User: The target is phosphoribosyl-AMP cyclohydrolase from Candidatus Endolissoclinum faulkneri.

Target sequence: MNDFTVKFAKSRDNNKAKESSKFAPEFKMDGLIPAIVLDVKTNKLLMMAWMDTRALSLTILTSNAHYYSRSRKKIWLKGESSGHIQLVKEIRLDCDQDTVLLLVEQVGSGACHLGYLSCFYRKVVRADSGLALEVVENRNTTRV

Starting minibinder: DPLERLLNIVKRVLRRLGADEEFVEAAVEVIEQAFERRGMEVPIEKFSAEEMVEVIRQVLGPKMKEFLRAVREELREFKRELQ

Predicted structure:
């Protein structure tokens, strides 16, 4: 593999991406593909984010997870400011190749800036004032 | 202006090693953000060449060994020229 290049194949009209062994990610929705991120040791769902072709290429080539910020319209390194980066151990595509699955080693306390391992630390509940969120995870500290 | 000079060094080394422009632009975009954030705390020109390389390594990871070696040499020369 070239240190600086990732080649994406194109889907053929008569071949479904779900039956092909070629690496041909489908970037839809303004050139973006969703990425689902799991902890490699536990398979716990950590977060979801978006990638353009550049973010996916950087992620593959560096093994550090990079995502695309829709609001800032820029690529970003996950955990750049905190040091809580995501070391990519495995990359999978779904059957249609329109969703990326990253299996990562999450450095630091977690994927959530509030100290939770997962960004999905709250559940929807019904309260007297309407729908609300209830915390269902404990904050993690990095074990040394 | 020190950031622009640093980013131009990164671009030059990447191009010399065969990176295409799409990769150069993407890598520089992420490296620039890392230095802009750190530059809010300490002027970038006060960073040693080794500190600059460590920021780049944190962004791009350790696998680009040839690039990291080449950019270290260029940044050491850059720092000597400032003295």
């Amino acid at each position: 593999m070239n240190d600086f290049t990732v080649k994406f194949a194109k889907s053929r009209d008569n071949n479904k991406a779900k039956e092909s062994s070629k690496f041909a990610p489908e970037f839809k929705m303004d050139g973006l593909i969703p990425a689902i991120v799991l902890d490699v040791k536990t398979n716990k769902l950590l977060m979801m984010a978006w990638m353009d072709t550049r973010a996916l290429s950087l992620t593959i080539l560096t093994s550090n997870a990079h995502y695309y910020s829709r609001s800032r319209k820029k690529i970003w390194l996950k955990g750049e400011s905190s040091g809580h980066i995501q070391l990519v151990k495995e990359i999978r595509l779904d059957c249609d190749q329109d969703t990326v699955l990253l299996l990562v080693e999450q450095v630091g306390s977690g994927a959530c800036h509030l100290g939770y391992l997962s960004c999905f630390y709250r559940k929807v509940v019904r309260a007297d004032s309407g729908l609300a969120l209830e915390v269902v995870e404990n904050r993690n500290t990095t074990r040394v | 202006d020190p950031l622009e000079r640093l980013l131009n060094i990164v671009k030059r080394v990447l191009r010399r090693l065969g990176a295409d422009e799409e990769f150069v632009e993407a890598a520089v975009e992420v490296i620039e953000q890392a230095f802009e954030r750190r530059g809010m705390e300490v002027p970038i020109e006060k960073f040693s060449a080794e500190e600059m390389v460590e920021v780049i390594r944190q962004v791009l990871g350790p696998k680009m060994k040839e690039f990291l070696r080449a950019v270290r040499e260029e940044l050491r020369e850059f720092k000597r020229e400032l003295q």

Expert: Every structure and every effect on binding discussed here is predicted by computation, not measured.

User: Trial 1 makes the binder substitutions A34N/K63S. Ala34 rests against the target's Glu80, and Lys63 hydrogen-bonds to the target's Ser63. What happens?

Expert: The pair is predicted to be tolerated, with essentially no change, so the starting design remains the incumbent. Asn34 adds a hydrogen bond to Glu80, while the binder's new serine loses the lysine's bond and only grazes the target's Leu61 and Thr62. The gain and loss may cancel.

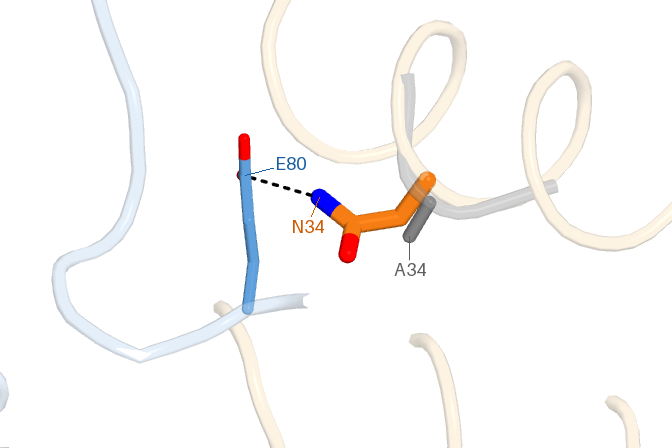
A34N beside Glu80, with the old side chain gray, the new one orange and target residues blue. Here and below, any dashes link polar atoms that lie close in one sampled model; the discussion ignores those that don't recur across predictions.

User: Trial 2 is A26S/A34V. Both alanines are in the binder's second helix, Ala26 against the target's Arg54 and Leu58, and Ala34 against its Glu80.

Expert: The modelled interaction gets stronger, and this becomes the incumbent. Ser26 and Val34 keep the same partners. The binder's Val30 now reaches the target's Leu77 and its Asp20 hydrogen-bonds to the target's Thr5, though a few other contacts lapse. Slightly larger side chains may seat the helix more snugly, but neither can be credited alone.

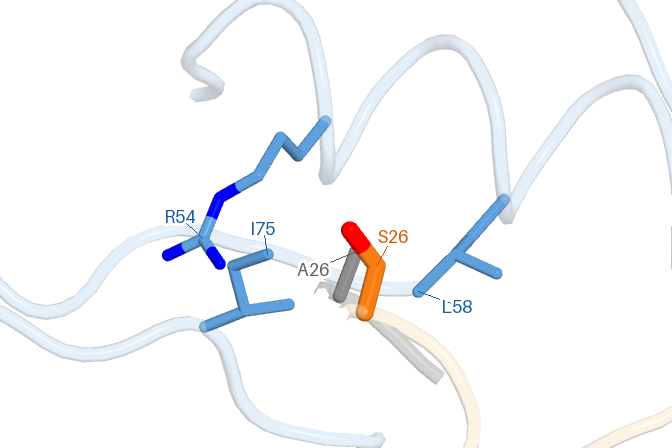
A26S with the target's Arg54, Leu58 and Ile75.

User: Trial 3 applies L14Y/Q33N to that design. Leu14 hardly reaches the target's Phe4, while Gln33 lies against the target's Lys74 and hydrogen-bonds to the backbone of its Ile75.

Expert: This comes out behind in the prediction. Tyr14 does pack against Phe4, but Asn33 loses the backbone bond. Asparagine is one carbon shorter than glutamine, so its amide probably falls short of the target's strand.

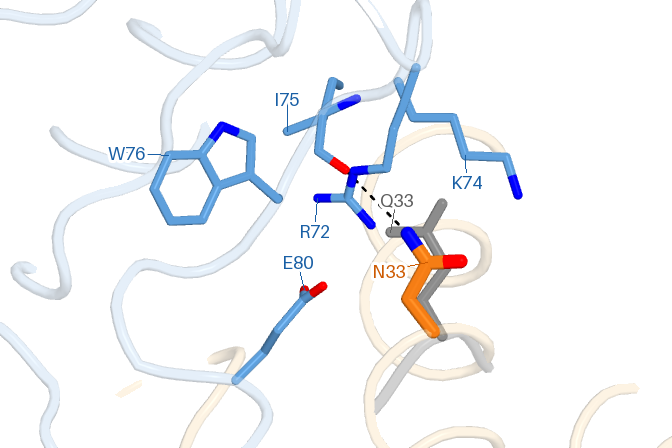
Q33N with the target's Arg72, Lys74, Ile75 and Glu80.

User: What about trial 4, L14Y/L60E? Leu14 just brushes the target's Phe4, and Leu60, in the third helix, brushes the target's Thr62.

Expert: It is predicted to bind far worse, and no reliable bound arrangement emerges. Glutamate may put a charge where water cannot easily reach it, though the tyrosine could share the blame.

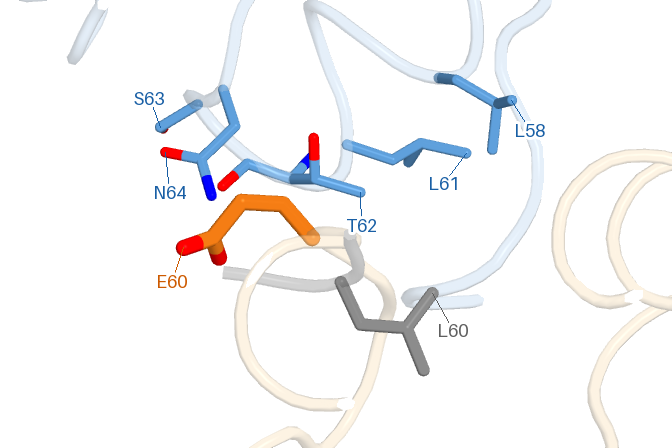
L60E overlaid on the earlier pose, near the target's Leu61, Thr62 and Ser63.

User: Trial 5 is A27G/E29K. Ala27 sits at the edge of contact with the target's Leu58, and Glu29 forms a salt bridge with the target's Arg54.

Expert: The pair is predicted to be severely damaging, leaving the binder's placement uncertain. Lysine would face Arg54 with a like charge, and glycine tends to loosen a helix. Either could account for it.

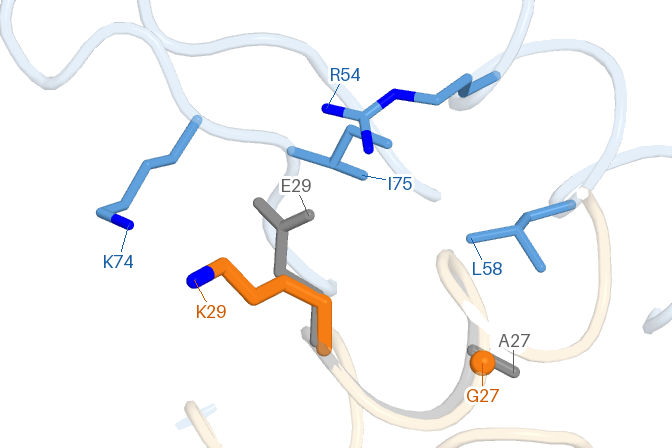
E29K and A27G overlaid on the earlier pose, with the target's Arg54, Leu58 and Lys74.

User: In trial 6, P43N/V59T, the loop residue Pro43 has no lasting target contact. Val59 lightly touches the target's Thr62, Asn64, His66 and Leu77.

Expert: The modelled interaction gets much weaker. Thr59 gains a hydrogen bond through its backbone to His66, and Asn43 stays clear of the target, so the contacts don't explain the drop. Losing a rigid proline or a nonpolar valine might unsettle the binder itself.

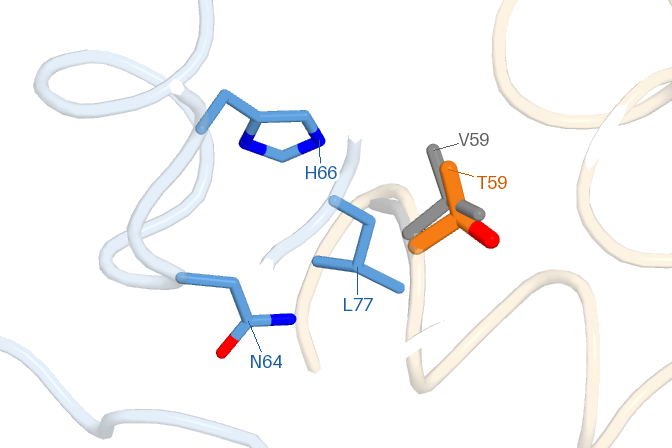
V59T with the target's Asn64, His66 and Leu77.

User: Trial 7 is V34A/M64L. Val34 packs against the target's Glu80, and Met64 against the target's Phe4.

Expert: The variant is predicted to bind worse. Both contacts persist, and Leu64 also meets the target's Asp3, but the binder's Asp20 loses its bond to the target's Thr5, and its Arg37 stops packing against Glu80. Valine may fill its site better than alanine, although the methionine change prevents a clean comparison.

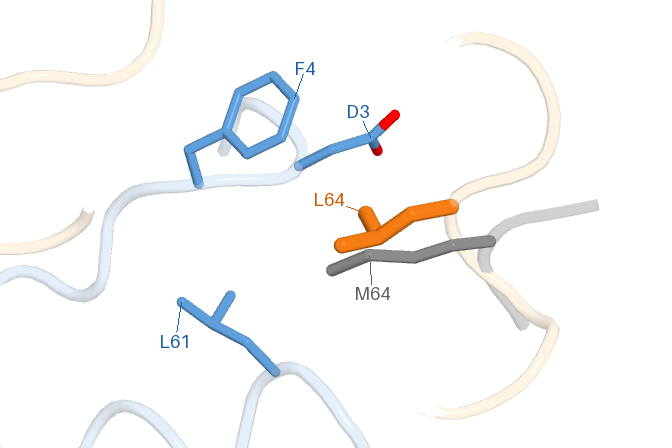
M64L with the target's Asp3, Phe4 and Leu61.

User: Trial 8 is E45H/L68Y. Glu45 is in a loop and Leu68 in the fourth helix, and neither has a steady contact with the target.

Expert: It comes out far ahead in the prediction and becomes the incumbent, carrying Ser26 and Val34 along. Neither new residue touches the target steadily, and the only added contact is the binder's Arg37 against the target's Ser81. That hardly explains so large a gain. An indirect effect on the binder's fold is plausible, from either substitution or both.

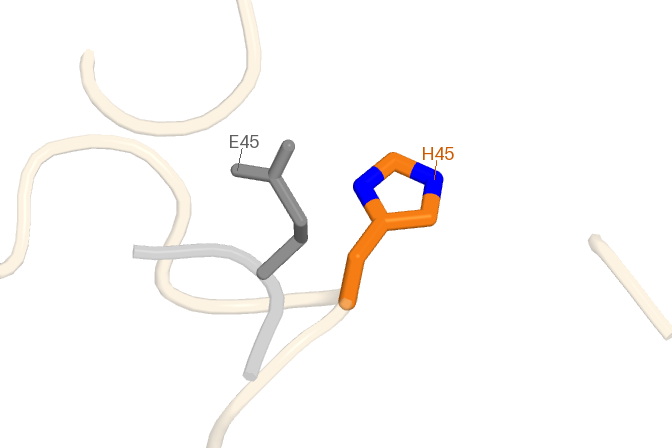
E45H, with no target residue near enough to be drawn.

User: Trial 9 adds R37L/G61R to this design. Arg37 packs against the target's Glu80 and Ser81 and forms a salt bridge with Glu80, while lying near the like-charged target Arg72. Gly61 skims the target's Thr62 and Asn64.

Expert: The modelled interaction becomes far weaker, with no dependable docking position. Leucine avoids the like charge but cannot form the salt bridge, and a bulky arginine may not fit the glycine's place in the loop.

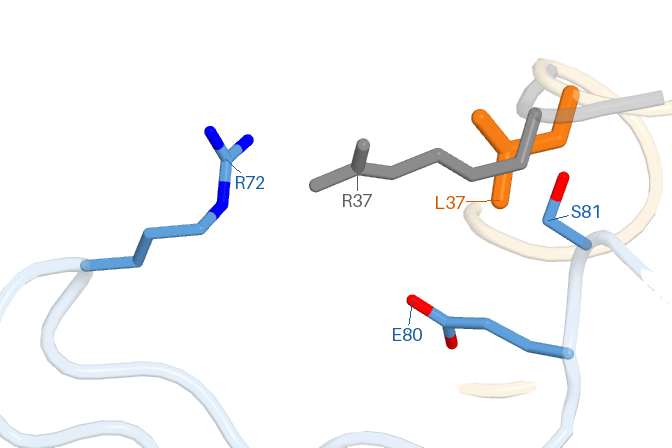
R37L with the target's Arg72, Glu80 and Ser81.

User: And trial 10, E29R/R37N? Glu29 pairs with the target's Arg54, and Arg37 with the target's Glu80.

Expert: This falls far behind in the prediction, which again fails to settle on a complex. Both charge pairs are removed, and Arg29 would probably repel Arg54, as suspected for lysine in trial 5.

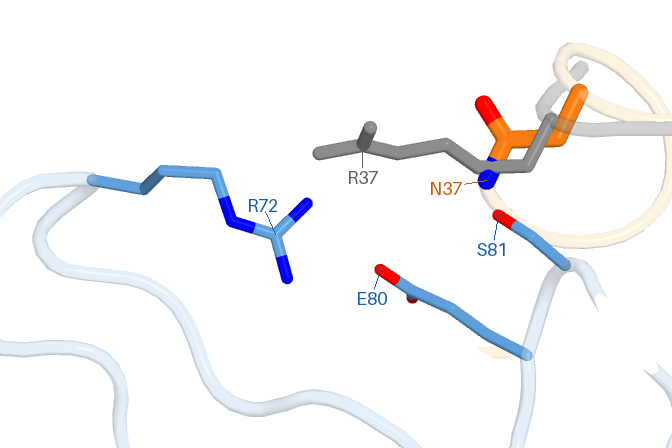
R37N overlaid on the earlier pose, with the target's Arg72, Glu80 and Ser81.

User: Trial 11 is Q58H/P62F. Gln58 hydrogen-bonds through its backbone to the target's Asn64 and packs against the target's Ile85. Pro62 only grazes the target's Thr62.

Expert: These substitutions are predicted to be very damaging. His58 keeps the backbone bond, which needs no particular side chain, but loses Ile85, and Phe62 finds no steady partner. The binder's Val34 and Arg37 also shed contacts, suggesting that a change around this loop shifts the whole binder.

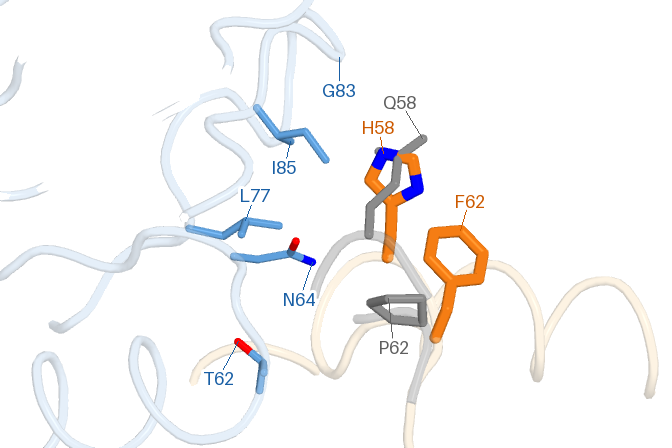
Q58H and P62F with the target's Thr62, Asn64 and Ile85.

User: Trial 12 is F23M/R37Q. Phe23 nestles among the target's Phe4, Leu58 and Leu61, and Arg37 has its salt bridge to the target's Glu80.

Expert: The design is predicted to bind much worse, and its position on the target is unresolved. Flexible methionine may fill that hydrophobic patch less well than a flat ring, while neutral glutamine gives up the charge pair.

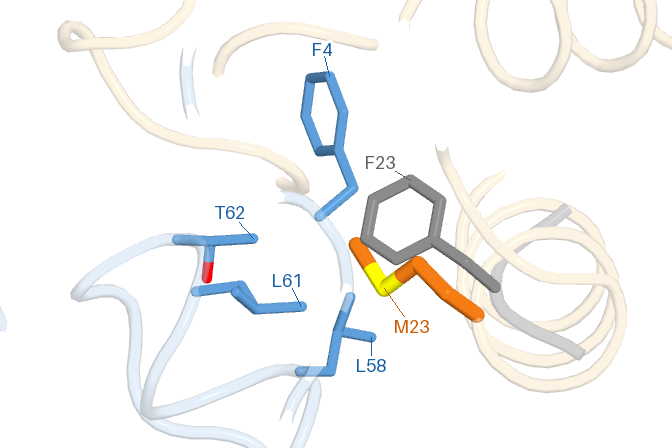
F23M with the target's Phe4, Leu58 and Leu61.

User: Trial 13 is E22M/L60I. Glu22 makes only slight contact with the target's Arg54, as does Leu60 with the target's Thr62.

Expert: The modelled interaction weakens sharply. Met22 packs against Arg54 and Ile60 still brushes Thr62, so the contacts offer no clear cause. Glu22 might supply a longer-range attraction to the arginine, or isoleucine's branching might suit the helix poorly.

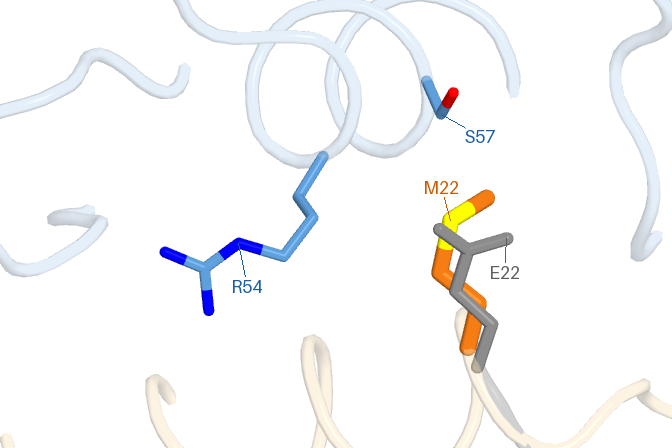
E22M with the target's Arg54 and Ser57.

User: How does trial 14, L17I/Q58N, fare? Leu17 lies against the target's Phe4, and Gln58 contacts the target's Asn64 and Ile85.

Expert: It comes out behind the incumbent in the prediction. Ile17 keeps Phe4 and Asn58 keeps the backbone bond to Asn64, but the Ile85 contact goes, as it does with histidine. The binder's Val34 also loses its packing. Glutamine's reach may be what matters at position 58.

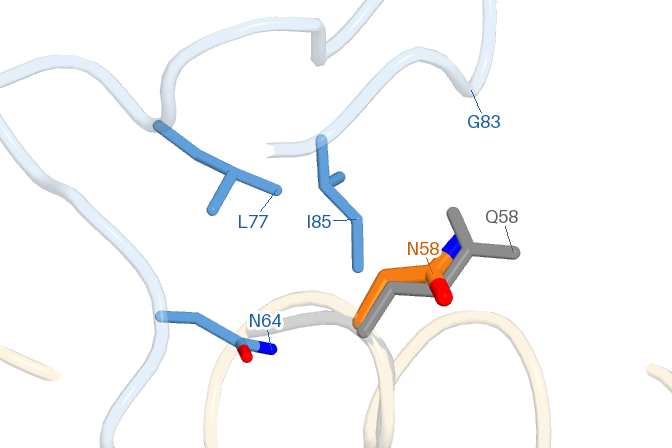
Q58N with the target's Asn64, Leu77 and Ile85.

User: Trial 15 is A19I/F23L. Ala19 touches the target's Phe4, and Phe23 touches that same residue plus the target's Leu58 and Leu61.

Expert: Predicted binding is much worse. Ile19 adds Leu61, and Leu23 trades Phe4 for the target's Val6 and Ser57. Farther along the helix, the binder's Val30 and Val34 both lose the target's Leu77. Repacking one end of the helix may pull the other out of place.

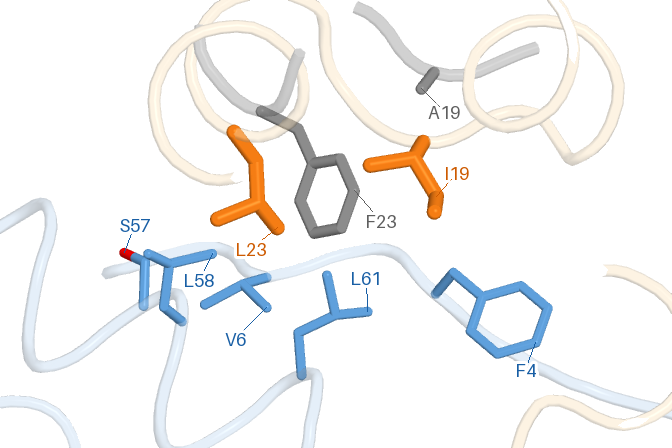
F23L and A19I with the target's Phe4, Val6, Leu58 and Leu61.

User: Trial 16 is R37K/L60S. Arg37 contacts the target's Glu80 and Ser81, and Leu60 skims the target's Thr62.

Expert: The variant lands far behind in the prediction. Lys37 preserves the salt bridge to Glu80 but misses Ser81, and Ser60 still skims Thr62. Packing against the target's Leu77 and Ile85 is also reduced. Positive charge alone may not replace arginine's broad tip, or the binder may need leucine at 60 for its own structure.

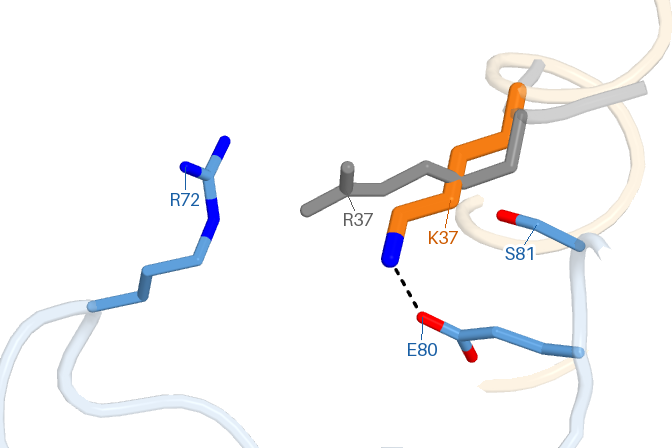
R37K with the target's Arg72, Glu80 and Ser81.

User: Trial 17 is V34Y/G61Q. In the incumbent, Val34 packs against the target's Leu77 and Glu80, while Gly61 lightly touches the target's Thr62 and Asn64.

Expert: The modelled interaction is far weaker, with no trustworthy placement. Tyrosine may be too large for a site that accepts alanine, asparagine and valine. As in trial 9, the loop may also depend on glycine's small size and backbone freedom.

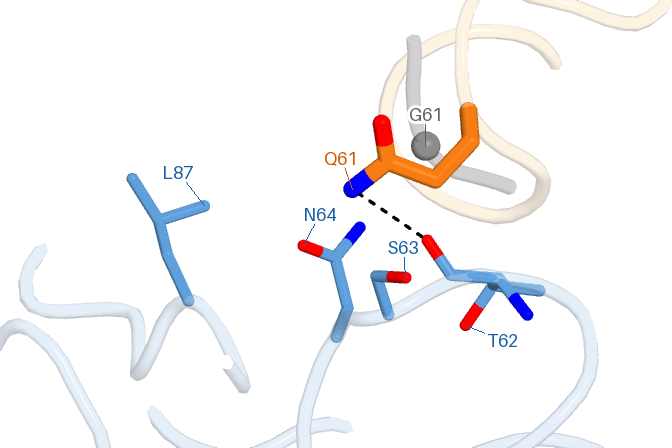
G61Q with the target's Thr62, Ser63 and Asn64.

User: Trial 18 is R37L/K63L. Arg37 pairs with the target's Glu80, and Lys63 now has only a faint contact with the target's Ser63.

Expert: A heavy loss of binding is predicted, and no convincing complex forms. Since a design lacking Lys63 is tolerated in trial 1, losing the arginine is the likelier cause, though leucine at 63 is not tested alone.

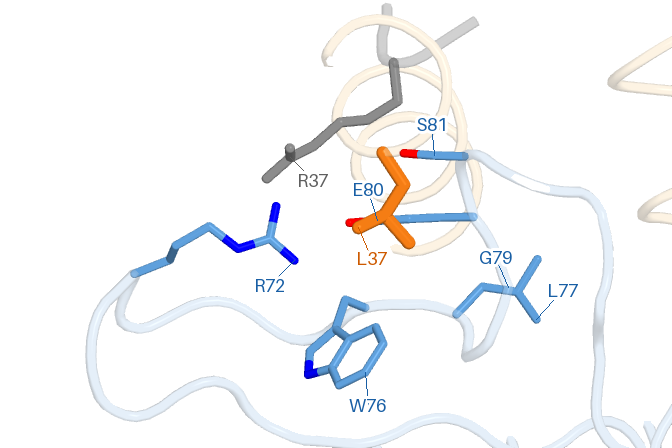
R37L overlaid on the earlier pose, with the target's Arg72, Leu77, Glu80 and Ser81.

User: Trial 19 is E29D/V34I. Glu29 forms its salt bridge with the target's Arg54, and Val34 lies against the target's Leu77 and Glu80.

Expert: The pair is predicted to be strongly damaging. Asp29 pairs with the target's Lys74 instead of Arg54, and Ile34 keeps Glu80 but loses Leu77. Binder contacts with the target's Ser81 and Ile85 also disappear. A shorter acid and a larger hydrophobe may together displace the helix.

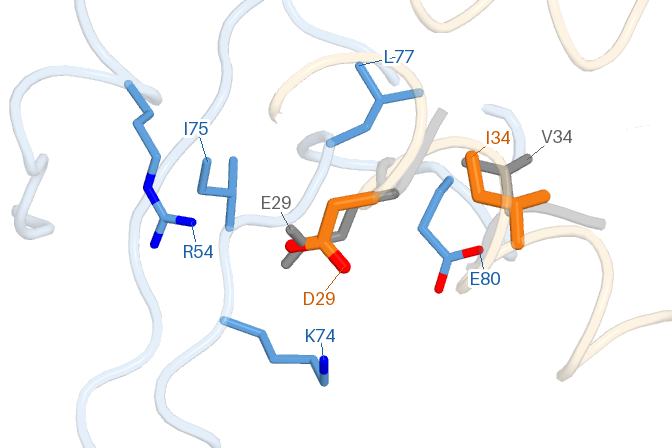
E29D and V34I with the target's Arg54, Lys74, Leu77 and Glu80.

User: Which design is best overall?

Expert: The one from trial 8, carrying A26S/A34V/E45H/L68Y. It is predicted to bind far better than the start, with a confidently modelled interface.

Its sequence: DPLERLLNIVKRVLRRLGADEEFVESAVEVIEQVFERRGMEVPIHKFSAEEMVEVIRQVLGPKMKEFYRAVREELREFKRELQ

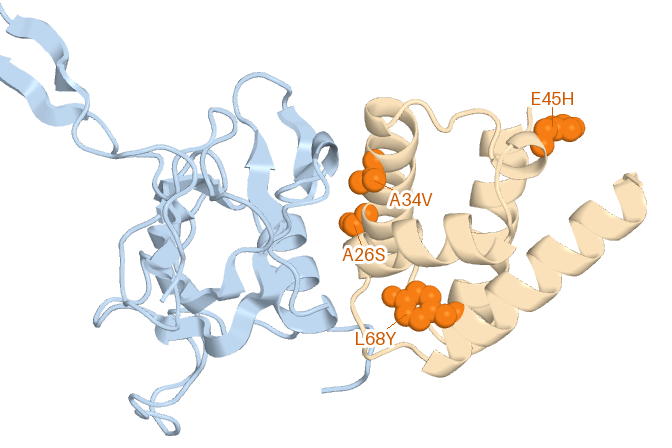
The final complex, with the target pale blue, the binder pale orange and side chains that differ from the start as orange spheres.

User: What does this target want from a binder?

Expert: The predictions favor a hydrophobic cluster around the target's Phe4, made of the binder's Leu17, Ala19, Met64 and aromatic Phe23, which also covers the target's Leu58 and Leu61. Along the second helix they favor compact side chains: Ser26 against the target's Leu58, Val30 against its His66, Ile75 and Leu77, and Val34 against its Leu77 and Glu80.

The favored polar residues are long ones. The binder's Glu29 and Arg37 pair with the target's Arg54 and Glu80, its Gln33 and Arg38 bond to the target's backbone at Ile75 and Glu80, and its Gln58 reaches the target's Ile85. His45 and Tyr68 are worth keeping together, although their predicted benefit is unexplained.

The predictions argue against shortening those polar side chains, placing positive charge at binder position 29 or bulk at 34, and replacing Phe23, Arg37 or the stretch from Val59 to Pro62. Because every trial changes two residues, each preference for a single position remains an inference.